# Study guide: a nanobody against a NifU N-terminal domain

The target is a NifU N-terminal domain-containing protein from an unclassified member of Candidatus Omnitrophota. Proteins of the NifU family help assemble iron-sulfur clusters. The binder is a nanobody, a single antibody domain that meets its target mainly through three loops, CDR1, CDR2 and CDR3. Every structure and every outcome here is computed; no binding has been measured.

Target sequence: MSCSNIPTKVLLKIDKEDKFISFNFVKIACKCSVSPIDKITNFFKGQTLNEIFEISLSKAFDELKIETEEEQFMFKLELDALKAAIANYLGVTNESVDKERCQILSIYHDDDGTSISMIILPPKA

Starting binder sequence: EVQLVESGGGVVQPGGSLRLSCVASRIIVSIRNMAWYRQTPGNQRDWLATILSTGRTYYADSVKGRFTVSRDNAKNTVYLQMNSLRPEDTALYYCRDNLGSYWGQGTLVTVSS

Structure prediction before any mutation:
Amino acid sequence: MSCSNIPTKVLLKIDKEDKFISFNFVKIACKCSVSPIDKITNFFKGQTLNEIFEISLSKAFDELKIETEEEQFMFKLELDALKAAIANYLGVTNESVDKERCQILSIYHDDDGTSISMIILPPKA
Amino acid sequence: EVQLVESGGGVVQPGGSLRLSCVASRIIVSIRNMAWYRQTPGNQRDWLATILSTGRTYYADSVKGRFTVSRDNAKNTVYLQMNSLRPEDTALYYCRDNLGSYWGQGTLVTVSS
Repeated sequence: MSCSNIPTKVLLKIDKEDKFISFNFVKIACKCSVSPIDKITNFFKGQTLNEIFEISLSKAFDELKIETEEEQFMFKLELDALKAAIANYLGVTNESVDKERCQILSIYHDDDGTSISMIILPPKA
Repeated sequence: EVQLVESGGGVVQPGGSLRLSCVASRIIVSIRNMAWYRQTPGNQRDWLATILSTGRTYYADSVKGRFTVSRDNAKNTVYLQMNSLRPEDTALYYCRDNLGSYWGQGTLVTVSS
């Protein structure tokens, strides 16, 4: 898949309590017919970073009604990217998250919270 | 050039305590996400604890309740308080500036009878 092979710029926003606000792709080198990024942002808004690590794909698919194989693939790809971004931000290393996919470009703090700009590499495999 | 210097390692008996220090130069620890890791021979560095620029802390399950990360902004220093030490805590301990991907040289902790 061409989208899965291209490094992507992303913006992660968290509030002053380190709760999730949004996760957006700043530049997408290709267009896919389905993209659940708005569903990801809406689903996780206000959750802690640890809660995002713990979500099961099957529960998320059911709650967000992500039913087609194409949409499930894109959701997993984008969720794995979000988890990699969070892991890099926190410095976490564990077997389920490949934080080396992610390179932080900048961290900016303001009155609303923290904005983290990153490059995310395609997943392995 | 950023420098991170870990100290405070040594030999302790099981159940003992140690406090590790990480003194930083050319970065300001209070505005960085700083983390502690450890490594045994032949293995990857394992994440232990993080202190965010906001002061919020996170811990790996293996050390939660036994280890505490903190900082002293006036001394530009990050600490790892290690309590209830076990033989499996024997490792080389590193601090890291997460944004810049800078590592110290490590301080050795040995827990043995």

Residues are numbered sequentially along each chain. The target site combines a loop at Lys16 and Glu17 with neighbouring Asp18, helix residues Leu49, Asn50 and Asn88 to Leu90, the loop from Gly91 to Asn94, and strand residues Ile104, Ile107 and His109. It therefore offers greasy surface, exposed backbone and an acidic patch. In the starting model, binder Asn33 (CDR1) hydrogen-bonds to the backbone of target Tyr89, Thr50 (CDR2) does the same at target Leu90, and binder Leu99 (CDR3) packs on target Ile104.

Each mutant is compared with the baseline, the best design so far. Try to answer each question before reading on.

## 1. Leu52 to Ile, Asn98 to Val

Q: Can you tell me whether predicted binding to the target gets worse or better with Leu52 to Ile (CDR2) and Asn98 to Val (CDR3)?

A: Better, most likely, and this mutant becomes the baseline. Asn98 hydrogen-bonds to the backbone of target Leu90; Val98 instead packs on target Leu90 and Gly91. Ile52 keeps the packing of Leu52 on target Tyr89 and adds Asp18. Nearby, binder Thr54 gains a hydrogen bond to target Asp18, while Ser53 loses one to His109. A greasy side chain plausibly suits the surface at Leu90, but the two changes are not separated.

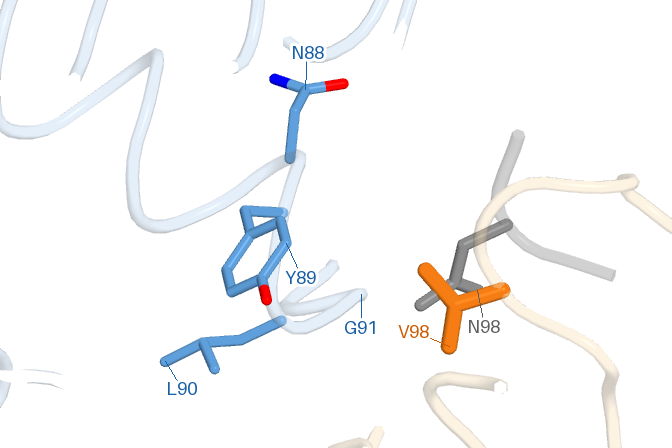
Asn98 to Val, with the old side chain in gray, the new one in orange and target residues Asn88, Tyr89, Leu90 and Gly91 in blue. Dashes in these pictures mark polar contacts in a single prediction; the text counts only contacts that most of the models share.

## 2. Ile52 to Phe, Arg96 to Glu

Q: True or false: compared with the baseline, Ile52 to Phe (CDR2) and Arg96 to Glu (CDR3) change predicted binding very little?

A: False; binding is predicted to deteriorate greatly, and the baseline stays. Ile52 packs on target Asp18 and Tyr89, whereas Arg96 makes only slight contact with Gly91. The model cannot place this mutant reliably, so its new contacts are unknown. Phe is much bulkier than Ile and may not fit the space at position 52, though the charge reversal at 96 could also contribute.

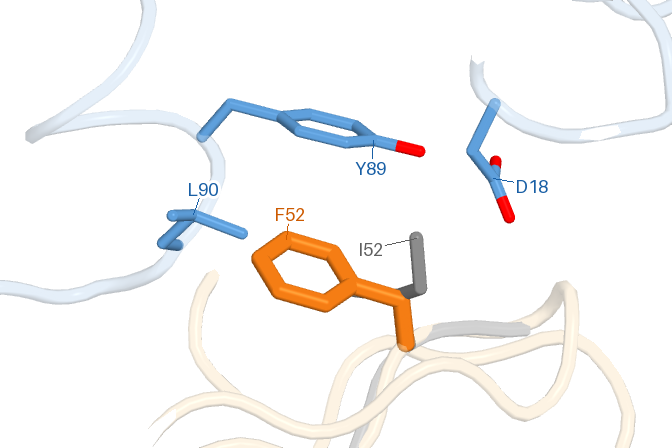
Ile52 to Phe, laid onto the earlier design's pose, with target residues Asp18, Tyr89 and Leu90.

## 3. Ile52 to Leu, Ser53 to Leu

Q: Assess whether the mutant with Ile52 to Leu and Ser53 to Leu, both in CDR2, is likely to gain or lose affinity for the target.

A: Likely to gain affinity, by prediction; it becomes the baseline. Leu52 retains contact with target Asp18 and Tyr89 and adds Leu90. Ser53 merely grazes Tyr89, while Leu53 packs on target His109. Binder Arg56 also gains a salt bridge with target Asp18. The larger, greasy side chain at 53 probably fills space that Ser leaves open, but the pair shares the credit.

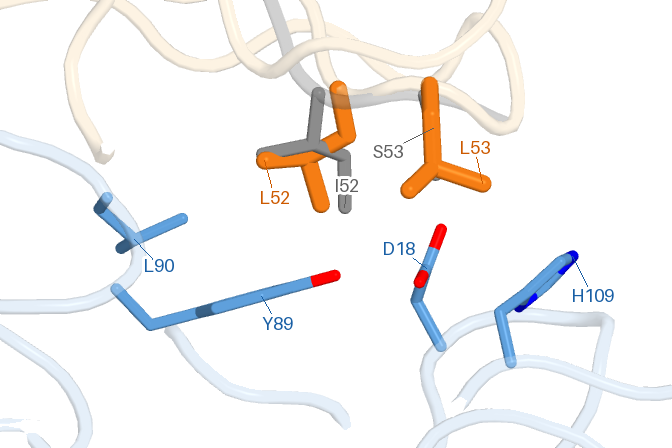
Ile52 to Leu and Ser53 to Leu, with target residues Asp18, Tyr89, Leu90 and His109.

## 4. Leu52 to Ile, Arg56 to Ile

Q: With respect to the target, is the mutant with Leu52 to Ile and Arg56 to Ile, both in CDR2, predicted to bind more tightly than the baseline?

A: No; binding is predicted to be far weaker, and the baseline stays. Arg56 forms a salt bridge with target Asp18 and hydrogen-bonds to the backbone of Glu17. Ile56 still packs on both residues but can do neither. Ile52 keeps Asp18 and loses its packing on Tyr89 and Leu90, and Thr54 loses its contacts with Asp18. Losing a positive charge beside acidic residues is a likely part of the cost.

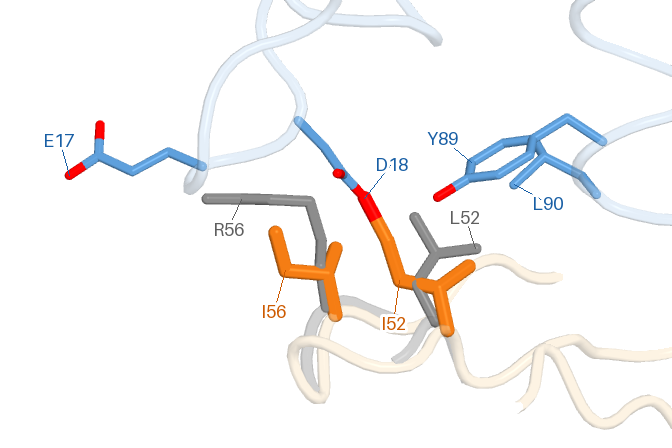
Leu52 to Ile and Arg56 to Ile, with target residues Glu17, Asp18, Tyr89 and Leu90.

## 5. Leu53 to Lys, Val98 to Ser

Q: Does predicted binding to the target get worse or better with Leu53 to Lys (CDR2) and Val98 to Ser (CDR3)?

A: Worse, most likely, so the baseline stays. Leu53 packs on target His109; Lys53 touches Tyr89, His109 and Thr114 only lightly. Val98 packs on target Leu90 and Gly91, while Ser98 trades that for a hydrogen bond to the backbone of Tyr89. The salt bridge from binder Arg56 to Asp18 also disappears. Polar replacements probably give up useful greasy contact, and the new hydrogen bond does not make up for it.

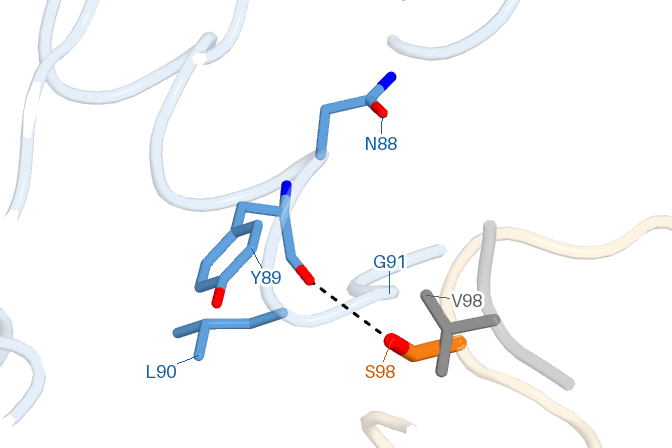
Val98 to Ser, with target residues Asn88, Tyr89, Leu90 and Gly91.

## 6. Thr54 to Val, Val98 to Ala, Leu99 to Gly

Q: True or false: Thr54 to Val (CDR2), Val98 to Ala and Leu99 to Gly (both CDR3) leave predicted binding nearly unchanged from the baseline?

A: False; binding is predicted to deteriorate greatly, and the baseline stays. Thr54 hydrogen-bonds to target Asp18, but Val54 only brushes it. Ala98 has weak contacts where Val98 packs on Leu90 and Gly91. Leu99 packs on target Tyr89 and Ile107; Gly99 has no steady contact. Shrinking two greasy side chains likely leaves the surface poorly covered, although the share of each change is unknown.

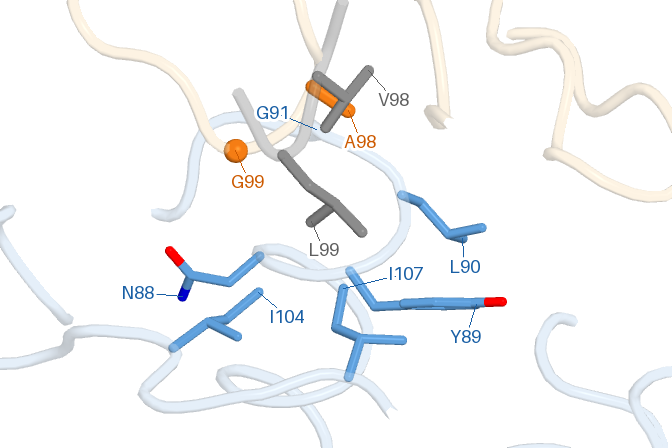
Val98 to Ala and Leu99 to Gly, with target residues Asn88, Tyr89, Leu90, Gly91, Ile104 and Ile107.

## 7. Val98 to Leu, Leu99 to Trp

Q: Assess whether the mutant with Val98 to Leu and Leu99 to Trp, both in CDR3, is likely to gain or lose affinity.

A: Likely neither; predicted affinity about holds, and the baseline stays. Leu98 packs on target Leu90 and Gly91, just as Val98 does. Trp99 packs on Tyr89 and Ile107, just as Leu99 does. Both replacements remain greasy, which may explain why the contacts survive; the extra size brings no clear predicted benefit.

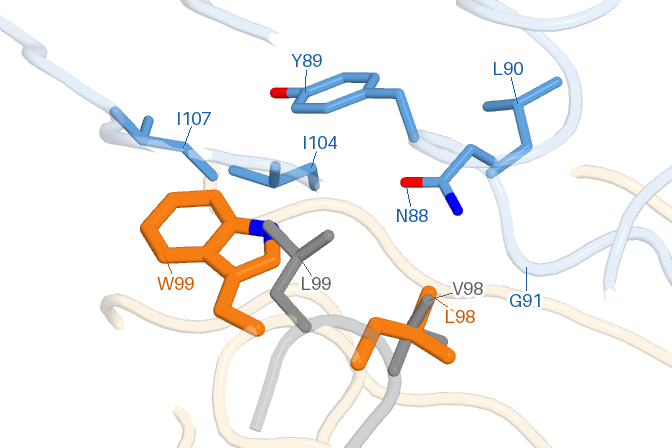
Val98 to Leu and Leu99 to Trp, with target residues Asn88, Tyr89, Leu90, Gly91, Ile104 and Ile107.

## 8. Leu53 to Arg, Tyr58 to Ser

Q: Is the mutant with Leu53 to Arg and Tyr58 to Ser, both in CDR2, predicted to bind the target more tightly than the baseline?

A: No; predicted binding is far weaker, and the baseline stays. Leu53 packs on target His109, and Tyr58 packs on Leu49, Asn50 and Leu90. No reliable pose emerges for the mutant, so what replaces these contacts is unclear. Ser is too small to cover the area that Tyr does, a likely handicap, but the charged Arg53 may matter too.

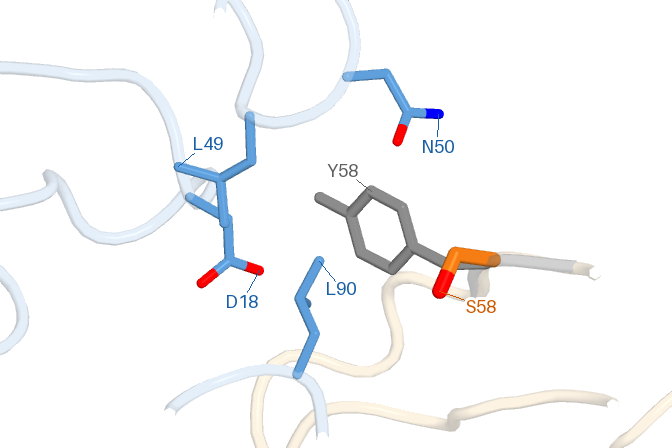
Tyr58 to Ser, laid onto the earlier design's pose, with target residues Asp18, Leu49, Asn50 and Leu90.

## 9. Ile28 to Asp, Arg32 to Thr, Leu99 to Ile

Q: Does predicted binding get worse or better with Ile28 to Asp and Arg32 to Thr (both CDR1), plus Leu99 to Ile (CDR3)?

A: Better, most likely, and this mutant becomes the baseline. Ile99 packs on target Tyr89 and Ile107, as Leu99 does. Positions 28 and 32 have no steady target contact before or after. Val98 even loses its packing on Leu90, keeping Gly91. The contacts do not explain the gain, and it cannot be assigned to any one change.

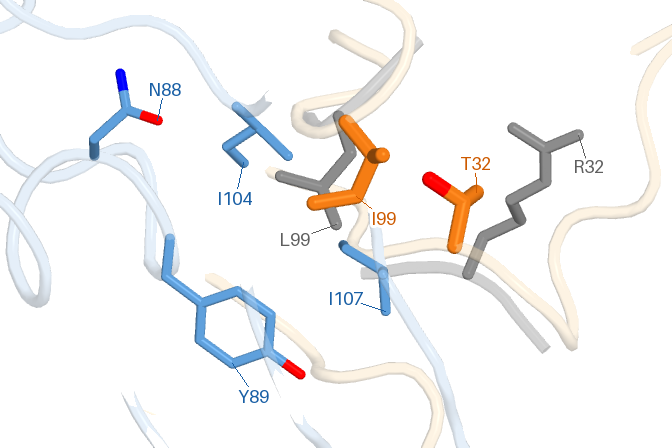
Leu99 to Ile and Arg32 to Thr, with target residues Asn88, Tyr89, Ile104 and Ile107.

## 10. Thr50 to Asn, Arg96 to Pro

Q: True or false: Thr50 to Asn (CDR2) and Arg96 to Pro (CDR3) alter predicted binding very little relative to the baseline?

A: False; binding is predicted to deteriorate greatly, and the baseline stays. Thr50 packs on target Leu90 and hydrogen-bonds to its backbone, while Arg96 has only a slight contact with Gly91. The mutant's pose is too uncertain to read. Asn is also polar but larger than Thr, so a poor fit at 50 is possible; Pro96 may contribute as well.

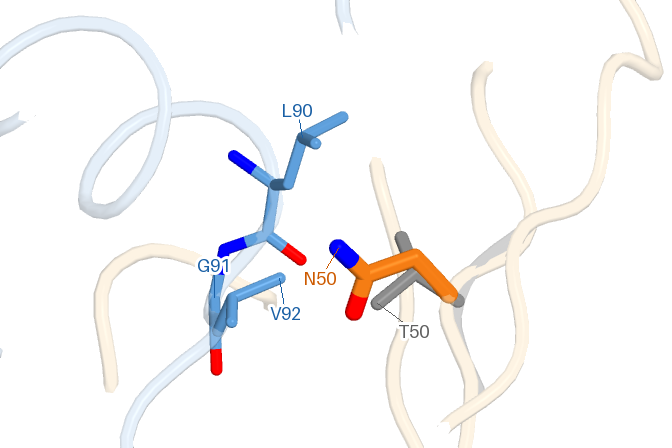
Thr50 to Asn, laid onto the earlier design's pose, with target residues Leu90, Gly91 and Val92.

## 11. Leu53 to Gln, Tyr58 to Gln, Val98 to Ala

Q: Assess whether Leu53 to Gln and Tyr58 to Gln (both CDR2), with Val98 to Ala (CDR3), make a mutant likely to gain or lose affinity.

A: Likely to lose a great deal of affinity, by prediction; the baseline stays. Leu53 packs on target His109, Tyr58 on Asn50 and Leu90, and Val98 on Gly91. The mutant has no dependable pose. All three changes reduce greasy or aromatic surface, a plausible common cause, but none can be blamed alone.

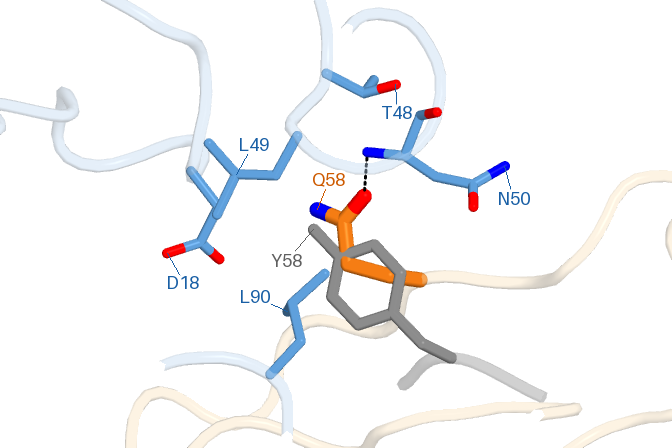
Tyr58 to Gln, with target residues Asp18, Thr48, Leu49, Asn50 and Leu90.

## 12. Asn33 to Phe, Leu53 to Ser

Q: Is the mutant with Asn33 to Phe (CDR1) and Leu53 to Ser (CDR2) predicted to bind more tightly than the baseline?

A: No; predicted binding is far weaker, and the baseline stays. Asn33 packs on target Tyr89 and hydrogen-bonds to its backbone; Leu53 packs on His109. The new arrangement cannot be modelled with confidence. The Phe side chain cannot form a comparable hydrogen bond, which probably hurts, while Ser53 gives up greasy bulk.

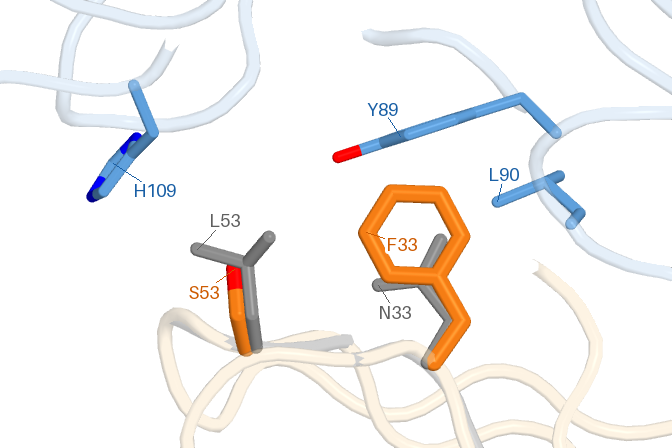
Asn33 to Phe and Leu53 to Ser, laid onto the earlier design's pose, with target residues Tyr89, Leu90 and His109.

## 13. Leu52 to Pro, Val98 to Pro

Q: Does predicted binding get worse or better with Leu52 to Pro (CDR2) and Val98 to Pro (CDR3)?

A: Worse, most likely; the baseline stays. Leu52 packs on target Asp18, Tyr89 and Leu90, but Pro52 touches only the first two, and lightly. Pro98 packs on Leu90 and Gly91, so contact at 98 is not lost. Binder Tyr58 gains a hydrogen bond to Asp18, while Arg56 loses its salt bridge there. The weaker packing at 52 is a likely contributor.

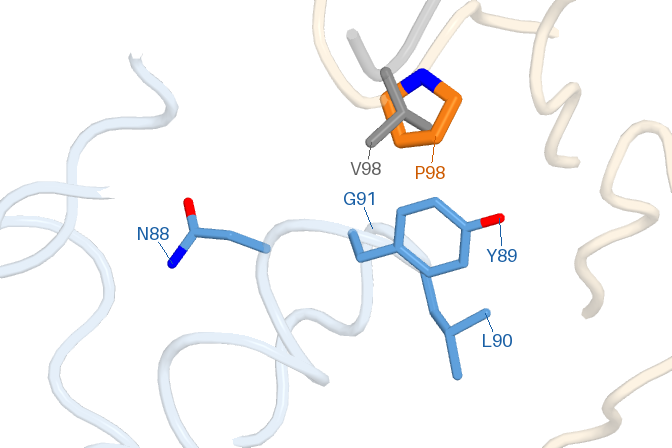
Val98 to Pro, with target residues Asn88, Tyr89, Leu90 and Gly91.

## 14. Asn33 to Leu, Arg56 to Ser, Ile99 to Val

Q: True or false: Asn33 to Leu (CDR1), Arg56 to Ser (CDR2) and Ile99 to Val (CDR3) hardly change predicted binding from the baseline?

A: False; binding is predicted to deteriorate greatly, and the baseline stays. Leu33 still packs on target Tyr89 but loses the hydrogen bond to its backbone. Ser56 hydrogen-bonds to Asp18, without the salt bridge or the link to Glu17's backbone. Val99 only grazes Ile107, where Ile99 packs on Tyr89 and Ile107. Lost polar and charged interactions probably matter, though three changes act together.

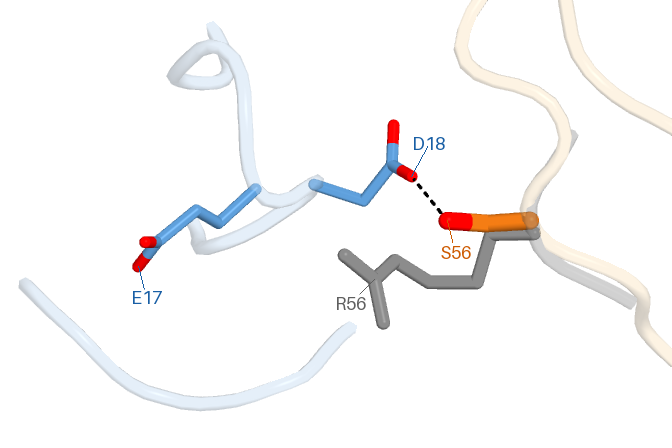
Arg56 to Ser, with target residues Glu17 and Asp18.

## 15. Arg56 to Lys, Arg96 to Tyr

Q: Assess whether the mutant with Arg56 to Lys (CDR2) and Arg96 to Tyr (CDR3) is likely to gain or lose affinity.

A: Likely to lose affinity, by prediction; the baseline stays. Lys56 keeps the positive charge but touches target Lys16, Glu17 and Asp18 only lightly, without Arg56's salt bridge or hydrogen bond. Tyr96 gains a hydrogen bond to target Lys99. Charge alone seems not to replace what Arg56 provides, although Tyr96 could also play a part.

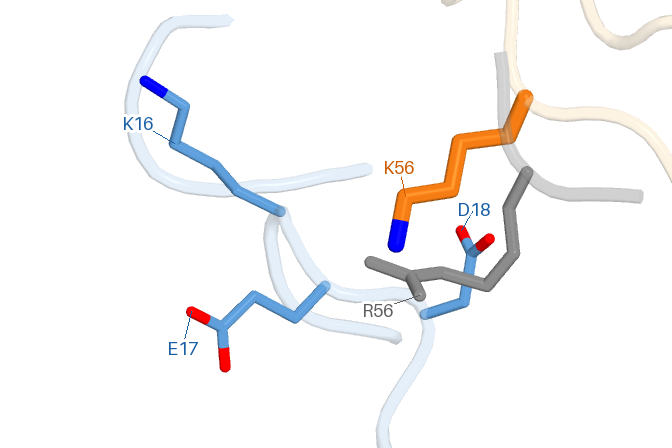
Arg56 to Lys, with target residues Lys16, Glu17 and Asp18.

## 16. Tyr58 to Pro, Ile99 to Tyr, Ser101 to Tyr

Q: Is the mutant with Tyr58 to Pro (CDR2), Ile99 to Tyr and Ser101 to Tyr (both CDR3) predicted to bind more tightly than the baseline?

A: No; predicted binding is far weaker, and the baseline stays. Tyr99 keeps target Tyr89 and Ile107, adds Ile104 and hydrogen-bonds to the backbone of Tyr89. Position 101 has no steady contact either way. Pro58, however, only grazes Leu90, where Tyr58 packs on Asn50 and Leu90, and Arg56 loses its salt bridge with Asp18. Losing the aromatic ring at 58 may outweigh the gains, but the contacts do not settle it.

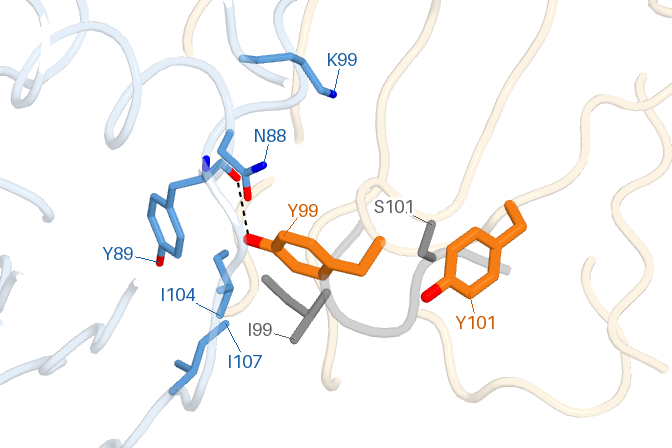
Ile99 to Tyr and Ser101 to Tyr, with target residues Asn88, Tyr89, Lys99, Ile104 and Ile107.

## The final design

The overall best is the mutant from section 9, predicted to bind far better than the starting design. It differs from the start by Asp28, Thr32, Leu53, Val98 and Ile99; position 52 is Leu again.

Final binder sequence: EVQLVESGGGVVQPGGSLRLSCVASRIDVSITNMAWYRQTPGNQRDWLATILLTGRTYYADSVKGRFTVSRDNAKNTVYLQMNSLRPEDTALYYCRDVIGSYWGQGTLVTVSS

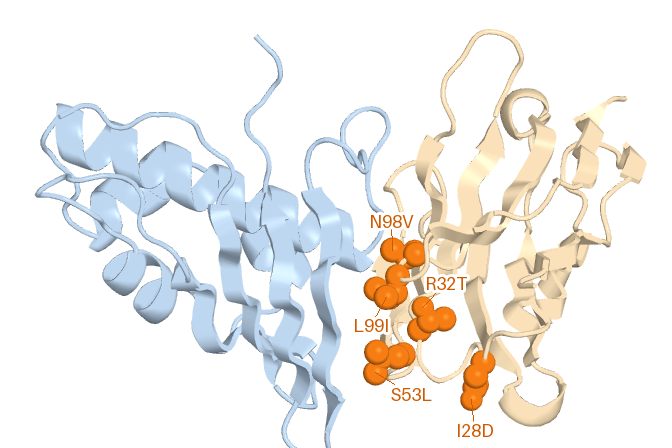
The whole final complex, with the target in pale blue, the binder in pale orange and the side chains that differ from the start as orange spheres.

## What this target wants from a binder

Q: Which positions carry the interface, and what does each need?

A: The predictions favor a greasy CDR2 and CDR3 surface framed by a few specific polar contacts. At 52, Leu or Ile can serve, and the trials do not rank them cleanly; mutants with Phe or Pro there do worse. At 53, Leu against target His109 looks best, since mutants with Lys, Arg, Gln or Ser all lose. At 98, Val or Leu is favored over Ser or Ala; Pro keeps contact but appears only in a losing pair. At 99, Leu, Ile and Trp all seem workable, whereas Gly and Val lose contact, and Tyr's extra contacts do not rescue its mutant.

Tyr58 is worth keeping, as every mutant that replaces it is predicted to be far worse. So is Arg56, which pairs with target Asp18 and reaches the backbone of Glu17; Ile, Ser and Lys fall short. Asn33 and Thr50 hold the backbone of Tyr89 and Leu90, and Thr54 meets Asp18, though evidence for these three is thinner.

Q: What should be avoided?

A: Polar or shrunken side chains where the binder covers greasy surface, and the loss of Arg56 beside the acidic patch. Changes at Arg96 appear only in losing mutants, always with a partner, so its own role stays open. The benefit seen with Asp28 and Thr32 also lacks an explanation from contacts. Nearly all these lessons come from combined changes, so they are best treated as predicted preferences, not rules.